The target is the ribonuclease VapC: MTRERYLIDKSALARWGKPTVRPVLDDLSQRALLAVSAAVEMEVLHSARSAAEADRLSHLLRGFDHLPCTDEVWDRAKEVQRLALFRGNHRALSMAHMLIAATAERHGVTVLHYDGDYDMIAAITGQAARWVVPSGTAD

The starting nanobody, numbered sequentially like the target, is: EVKLVESGGGLVQPGGSLRLSCAASGSDFDLIFTGWYRQTPGKQRDLVADILVNGSTFYGDSVKGRFTISRDNTKNTVYLQMNSLKPEDTAVYYCYGWDLDSDVYWGQGTQVTVSS

Folding the sequences together gives this model.
Amino acid sequence: MTRERYLIDKSALARWGKPTVRPVLDDLSQRALLAVSAAVEMEVLHSARSAAEADRLSHLLRGFDHLPCTDEVWDRAKEVQRLALFRGNHRALSMAHMLIAATAERHGVTVLHYDGDYDMIAAITGQAARWVVPSGTAD
Amino acid sequence: EVKLVESGGGLVQPGGSLRLSCAASGSDFDLIFTGWYRQTPGKQRDLVADILVNGSTFYGDSVKGRFTISRDNTKNTVYLQMNSLKPEDTAVYYCYGWDLDSDVYWGQGTQVTVSS
């Protein structure tokens, strides 16, 4: 039986230290079910304010599988943005979130997150997205 | 706001051991890194050790093999076990933590003095 794999968003990764989130992410990490994409890596590394912080974050990120962001992913992200325009939602969705969602969709994995943007994207695409813990429990 | 409180510093003889504790208080513990820097007068703070949220550890070259960092998530506390202490380990030891979204948090520091 194929185990479900996850593309983890910064919103979930940033909360790993919280007591409600730690058991979930520790389990998934130990089972090698977590991946990142270039967009996740760039958002995470953007937070670094020193070379030391960047080095530690890079070490953390190397512990994940990596899912490539292809031209097809970019095309799909642009299509999702266009569909969001028709719903009046596009300004609520960041470029990074649309790329992360499109990467997960392309690779058949679930977005693991703590950000309501992915509910909005899933309403457009029908793709799997999962709150790492229920909304409101790790704010 | 996270607040970090160090304890366990003091005076110890060369070759001795000491255990520092850093307890997070105030709000939920959500730090991606937690660890220790030390500072001697007139110098910049040097990395002693840190521990990442996934359990990975890093050590400064001068303390590798002598110091061990660990974390107790149920107590929101990080420990630094310092063995085989040398006079050059004398410094103020600062606990630090970093959440991904905002700030580096520093404790007030605890003095460690290694002297005969």

All structures and effects on binding described here are computed predictions, not measurements.

The first step makes the edit L52F in CDR2 of the starting nanobody, the initial template, where L52 rests against target R56. Predicted binding is reduced. F52 lies against target W16 and L60 instead, and although new contacts form elsewhere, binder F33 loses target E53 and R56, and binder V53 loses target L60. The larger ring probably unsettles its neighbours, and leucine stays.

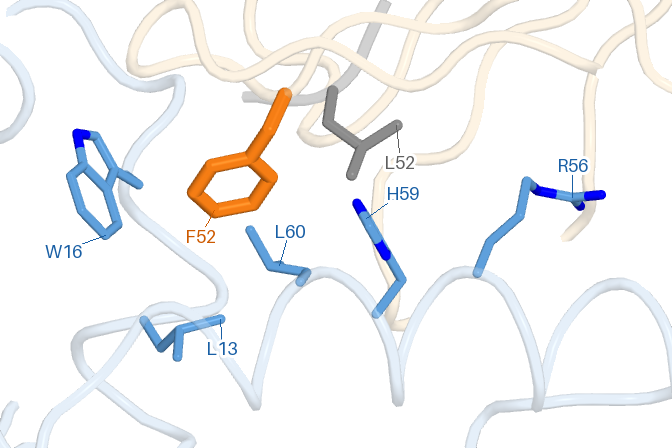
L52F near target W16, R56 and L60, with the old side chain gray, the new one orange and target residues blue. In every panel, a dashed line is a polar contact in that particular model; a bond that most other predictions lack is treated as absent in the text.

The next edit, I32M, replaces a CDR1 residue that sits against target A14. This variant is a poorer predicted binder and is set aside. M32 only grazes target L13, A14, W16 and L60, while binder V53 again loses target L60. In this setting, the flexible methionine seems not to find a snug fit.

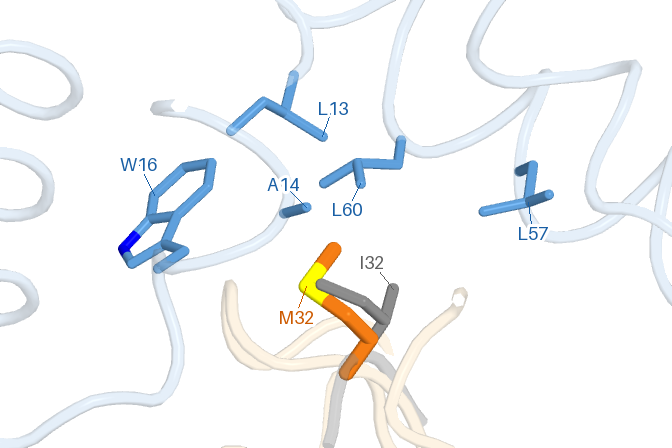
I32M beside target L13, A14, W16 and L60.

In CDR3, S102E alters a serine whose backbone hydrogen-bonds to target R49. Predicted binding is essentially unchanged, so the template stands. E102 makes only marginal contact with R49 and forms no salt bridge, which may explain why the complementary charge adds nothing.

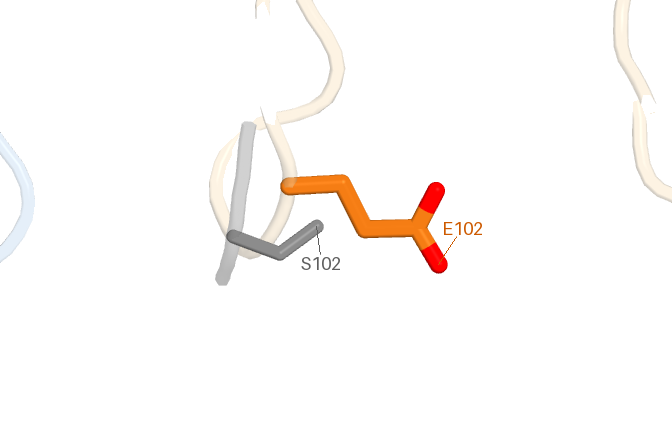
S102E, with no target residue close enough to be drawn.

The following step pairs D28L and I32V in CDR1, where D28 brushes target K18 and I32 contacts target A14. The pair is predicted to be severely damaging and is discarded. The nanobody can no longer be placed reliably on the target, so contacts cannot explain the loss, and neither edit can be singled out.

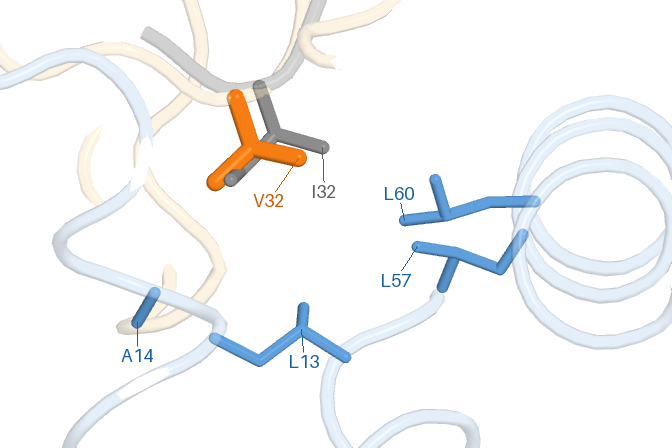
I32V with target L13, A14, L57 and L60.

W98Y changes a CDR3 tryptophan that lies against target S47, A48, E53 and L57. Predicted binding is improved, and this design becomes the template. Y98 keeps the contacts with E53 and L57 and forms a hydrogen bond to the backbone of S47. Tyrosine probably suits this site because it preserves an aromatic surface while placing a hydroxyl within reach of the target's main chain.

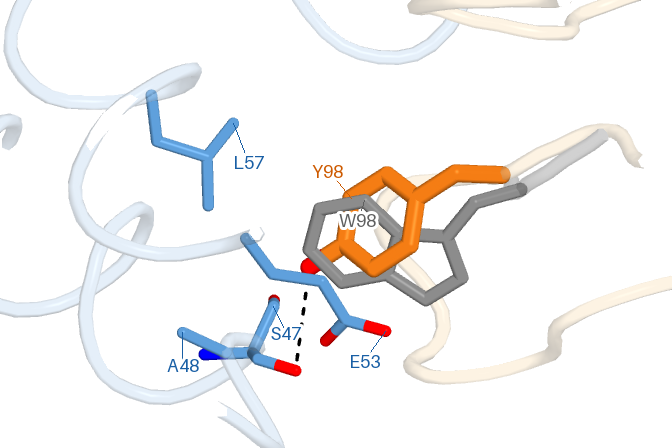
W98Y among target S47, A48, E53 and L57.

Next, F29D in CDR1 is combined with F58Q in CDR2. F29 shares a backbone hydrogen bond with target K18, and F58 leans on target R56 and H59. The edits are predicted to be tolerated, but bring no gain and are not kept. D29 merely skirts target G17, K18 and P19, and Q58 retains only R56. Binder Y98 gains a hydrogen bond to target S47, whereas binder D28 loses a salt bridge to target K18 and binder F33 loses target L57. These changes may offset one another.

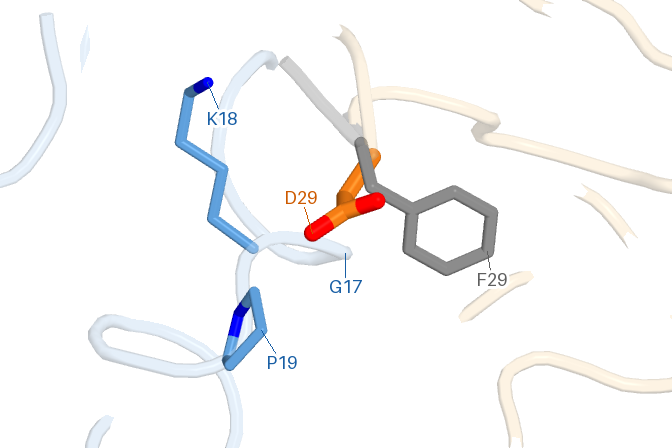
F29D next to target G17, K18 and P19.

L100S replaces a CDR3 leucine that nestles among target K10, A14, V44, S47 and L57 and bonds to S47 through its backbone. The variant is predicted to bind far worse, and the template is retained. S100 keeps only A14; the bond from binder Y98 to the target backbone and the salt bridge from binder D28 also disappear. Serine is probably too small and polar to fill this largely hydrophobic site.

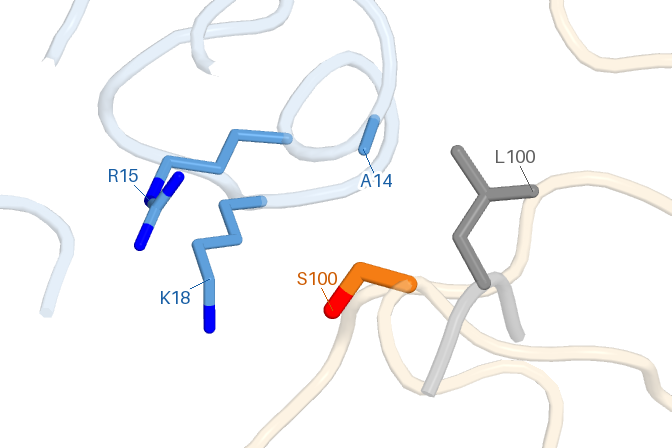
L100S near target A14, R15 and K18, with the old binder laid onto the new pose.

Another step joins F33Y in CDR1 with F58D. F33 contacts target R56 and L57, and F58 contacts target R56 and H59. Predicted binding is greatly reduced, and both edits are dropped. Each new residue holds only R56, and binder S56 loses its hydrogen bond to target H59. D58 does form a salt bridge with R56, but this apparently cannot replace the lost contacts. The share of each edit is unresolved.

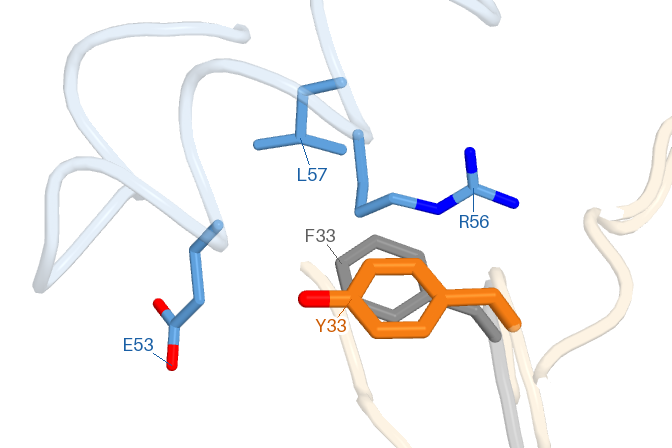
F33Y with target E53, R56 and L57.

F58Y adds a hydroxyl to the ring that meets target R56 and H59. The edit is predicted to diminish binding and is not adopted. Y58 stays on R56 but leaves H59, binder S56 loses its bond to that histidine, and binder L100 loses target V44. An aromatic ring alone seems insufficient, perhaps because the hydroxyl shifts how CDR2 sits.

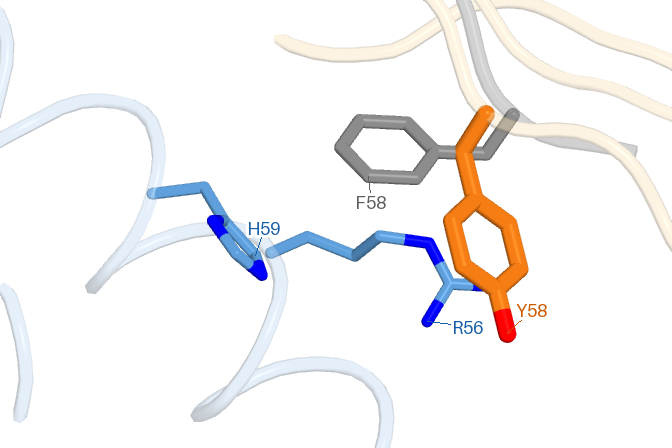
F58Y beside target R56 and H59.

In CDR1, L31Y replaces a leucine in glancing contact with target G17. Predicted binding stays about the same, and leucine remains. Y31 is equally peripheral, suggesting that this side chain contributes little to the interface.

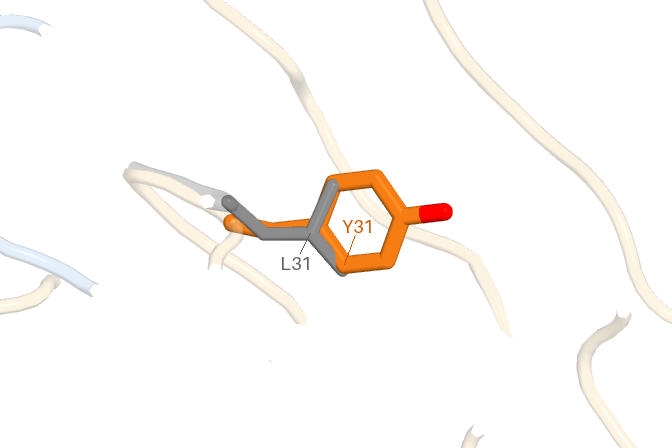
L31Y, with no target residue near enough to appear.

F58V puts a small branched side chain in place of the ring spanning target R56 and H59. The result is a poorer predicted binder, leaving the template as it is. V58 reaches only H59. Binder Y37 gains a hydrogen bond to target R56, but binder S56 and Y98 lose theirs to target H59 and S47, respectively. Valine is probably too short to support the same arrangement.

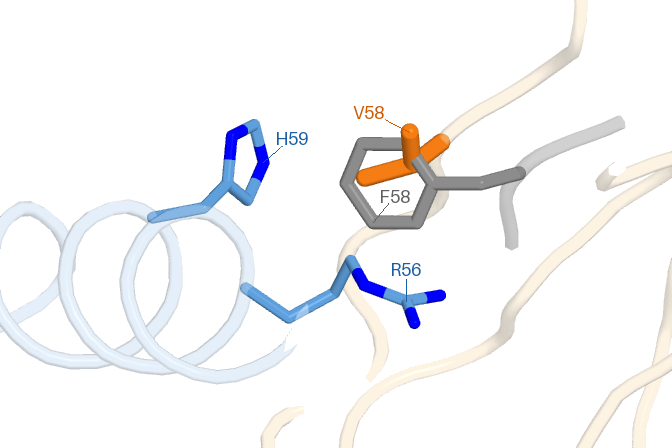
F58V beside target R56 and H59.

F58G is then tried with S102E. In the template, F58 covers target R56 and H59, while S102 hydrogen-bonds to target S47 and R49. The combination is predicted to bind much worse and is abandoned. G58 makes no stable contact, binder S56 loses target H59, and binder L100 loses target V44. E102 lies against S47 and R49, keeping its backbone bond to the latter. Since S102E alone is neutral on the earlier template, removal of the ring is the likelier cause.

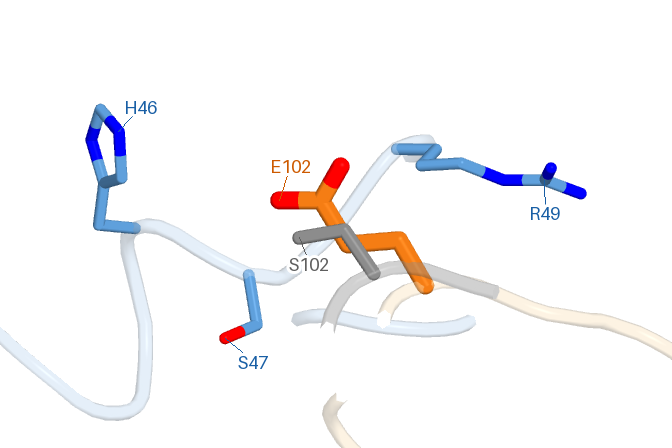
S102E with target H46, S47 and R49.

The next step combines F29S and I32M, where F29 bonds backbone to backbone with target K18 and I32 rests on target A14. Together they are predicted to boost binding, and both enter the template. S29 only skims target G17 and K18, while M32 settles against target L13 as well as A14. A smaller residue at 29 may let CDR1 seat the long, nonpolar methionine. However, F29S is not tested alone, and this design also differs from the earlier I32M variant by carrying Y98, so the credit cannot be assigned.

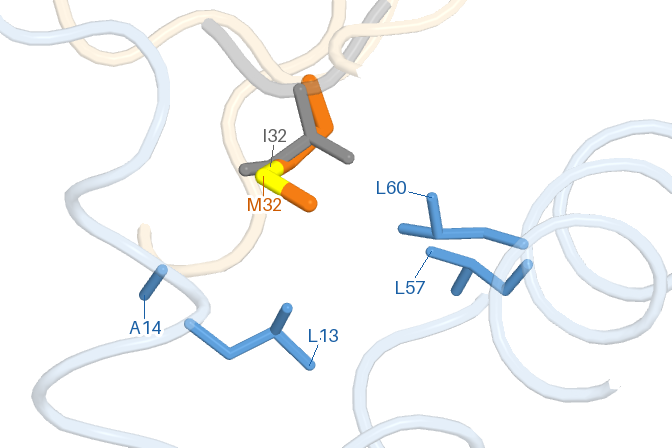
I32M among target L13, A14, L57 and L60.

L100S is tried on this new template, where the leucine still contacts target K10, A14, V44, S47 and L57. Predicted binding is sharply reduced, and leucine is kept. S100 is left with faint contacts to target A14 and R15, supporting the inference that this position is a hydrophobic anchor.

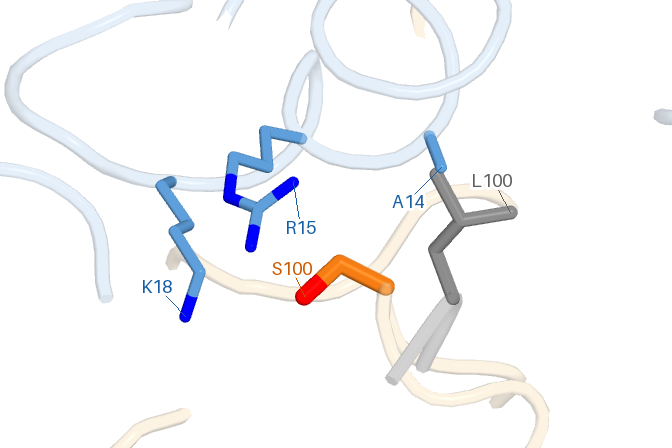
L100S near target A14, R15 and K18, with the old binder superimposed on the new pose.

D103G removes a CDR3 side chain that lightly touches target R49. The edit is predicted to be advantageous and is carried forward. G103 remains at the fringe of R49, and binder S102 loses its backbone bond to that arginine, so the contacts do not explain the gain. Glycine may allow a more favourable loop conformation.

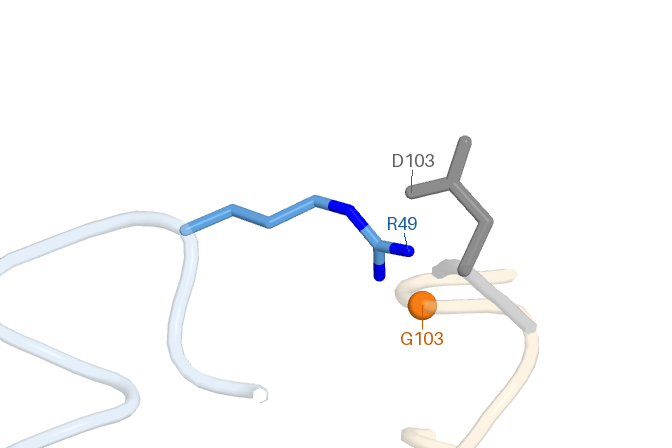
D103G beside target R49.

The best design carries F29S, I32M, W98Y and D103G. It has a confidently modelled interface and is a far better predicted binder than the starting nanobody.

Its sequence is: EVKLVESGGGLVQPGGSLRLSCAASGSDSDLMFTGWYRQTPGKQRDLVADILVNGSTFYGDSVKGRFTISRDNTKNTVYLQMNSLKPEDTAVYYCYGYDLDSGVYWGQGTQVTVSS

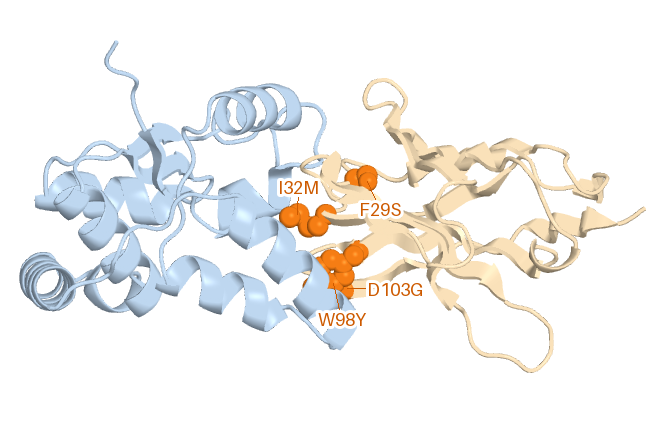
The final complex, with the target pale blue, the binder pale orange and side chains that differ from the start as orange spheres.

Against VapC, the predictions favor a binder with leucine at 100 to fill the site around target A14 and L57, tyrosine at 98 to combine ring packing with a bond to the target S47 backbone, and phenylalanine at 58 to span target R56 and H59. Every variant at 58 with reduced predicted binding also loses the hydrogen bond from binder S56 to target H59, so that bond appears worth preserving. Binder F33, L52 and D50 surround target R56 with nonpolar surface and opposite charge. Binder D30 pairs with target K18, and binder V53 and N54 cover target W16 and L60, although these three positions and D50 are untested.

The predictions also favor glycine at binder position 103, and methionine at 32 when accompanied by S29 and Y98. They argue against a small polar residue at 100, a bulky ring at 52, the pairing of D28L with I32V, and shrinking or hydroxylating the ring at 58.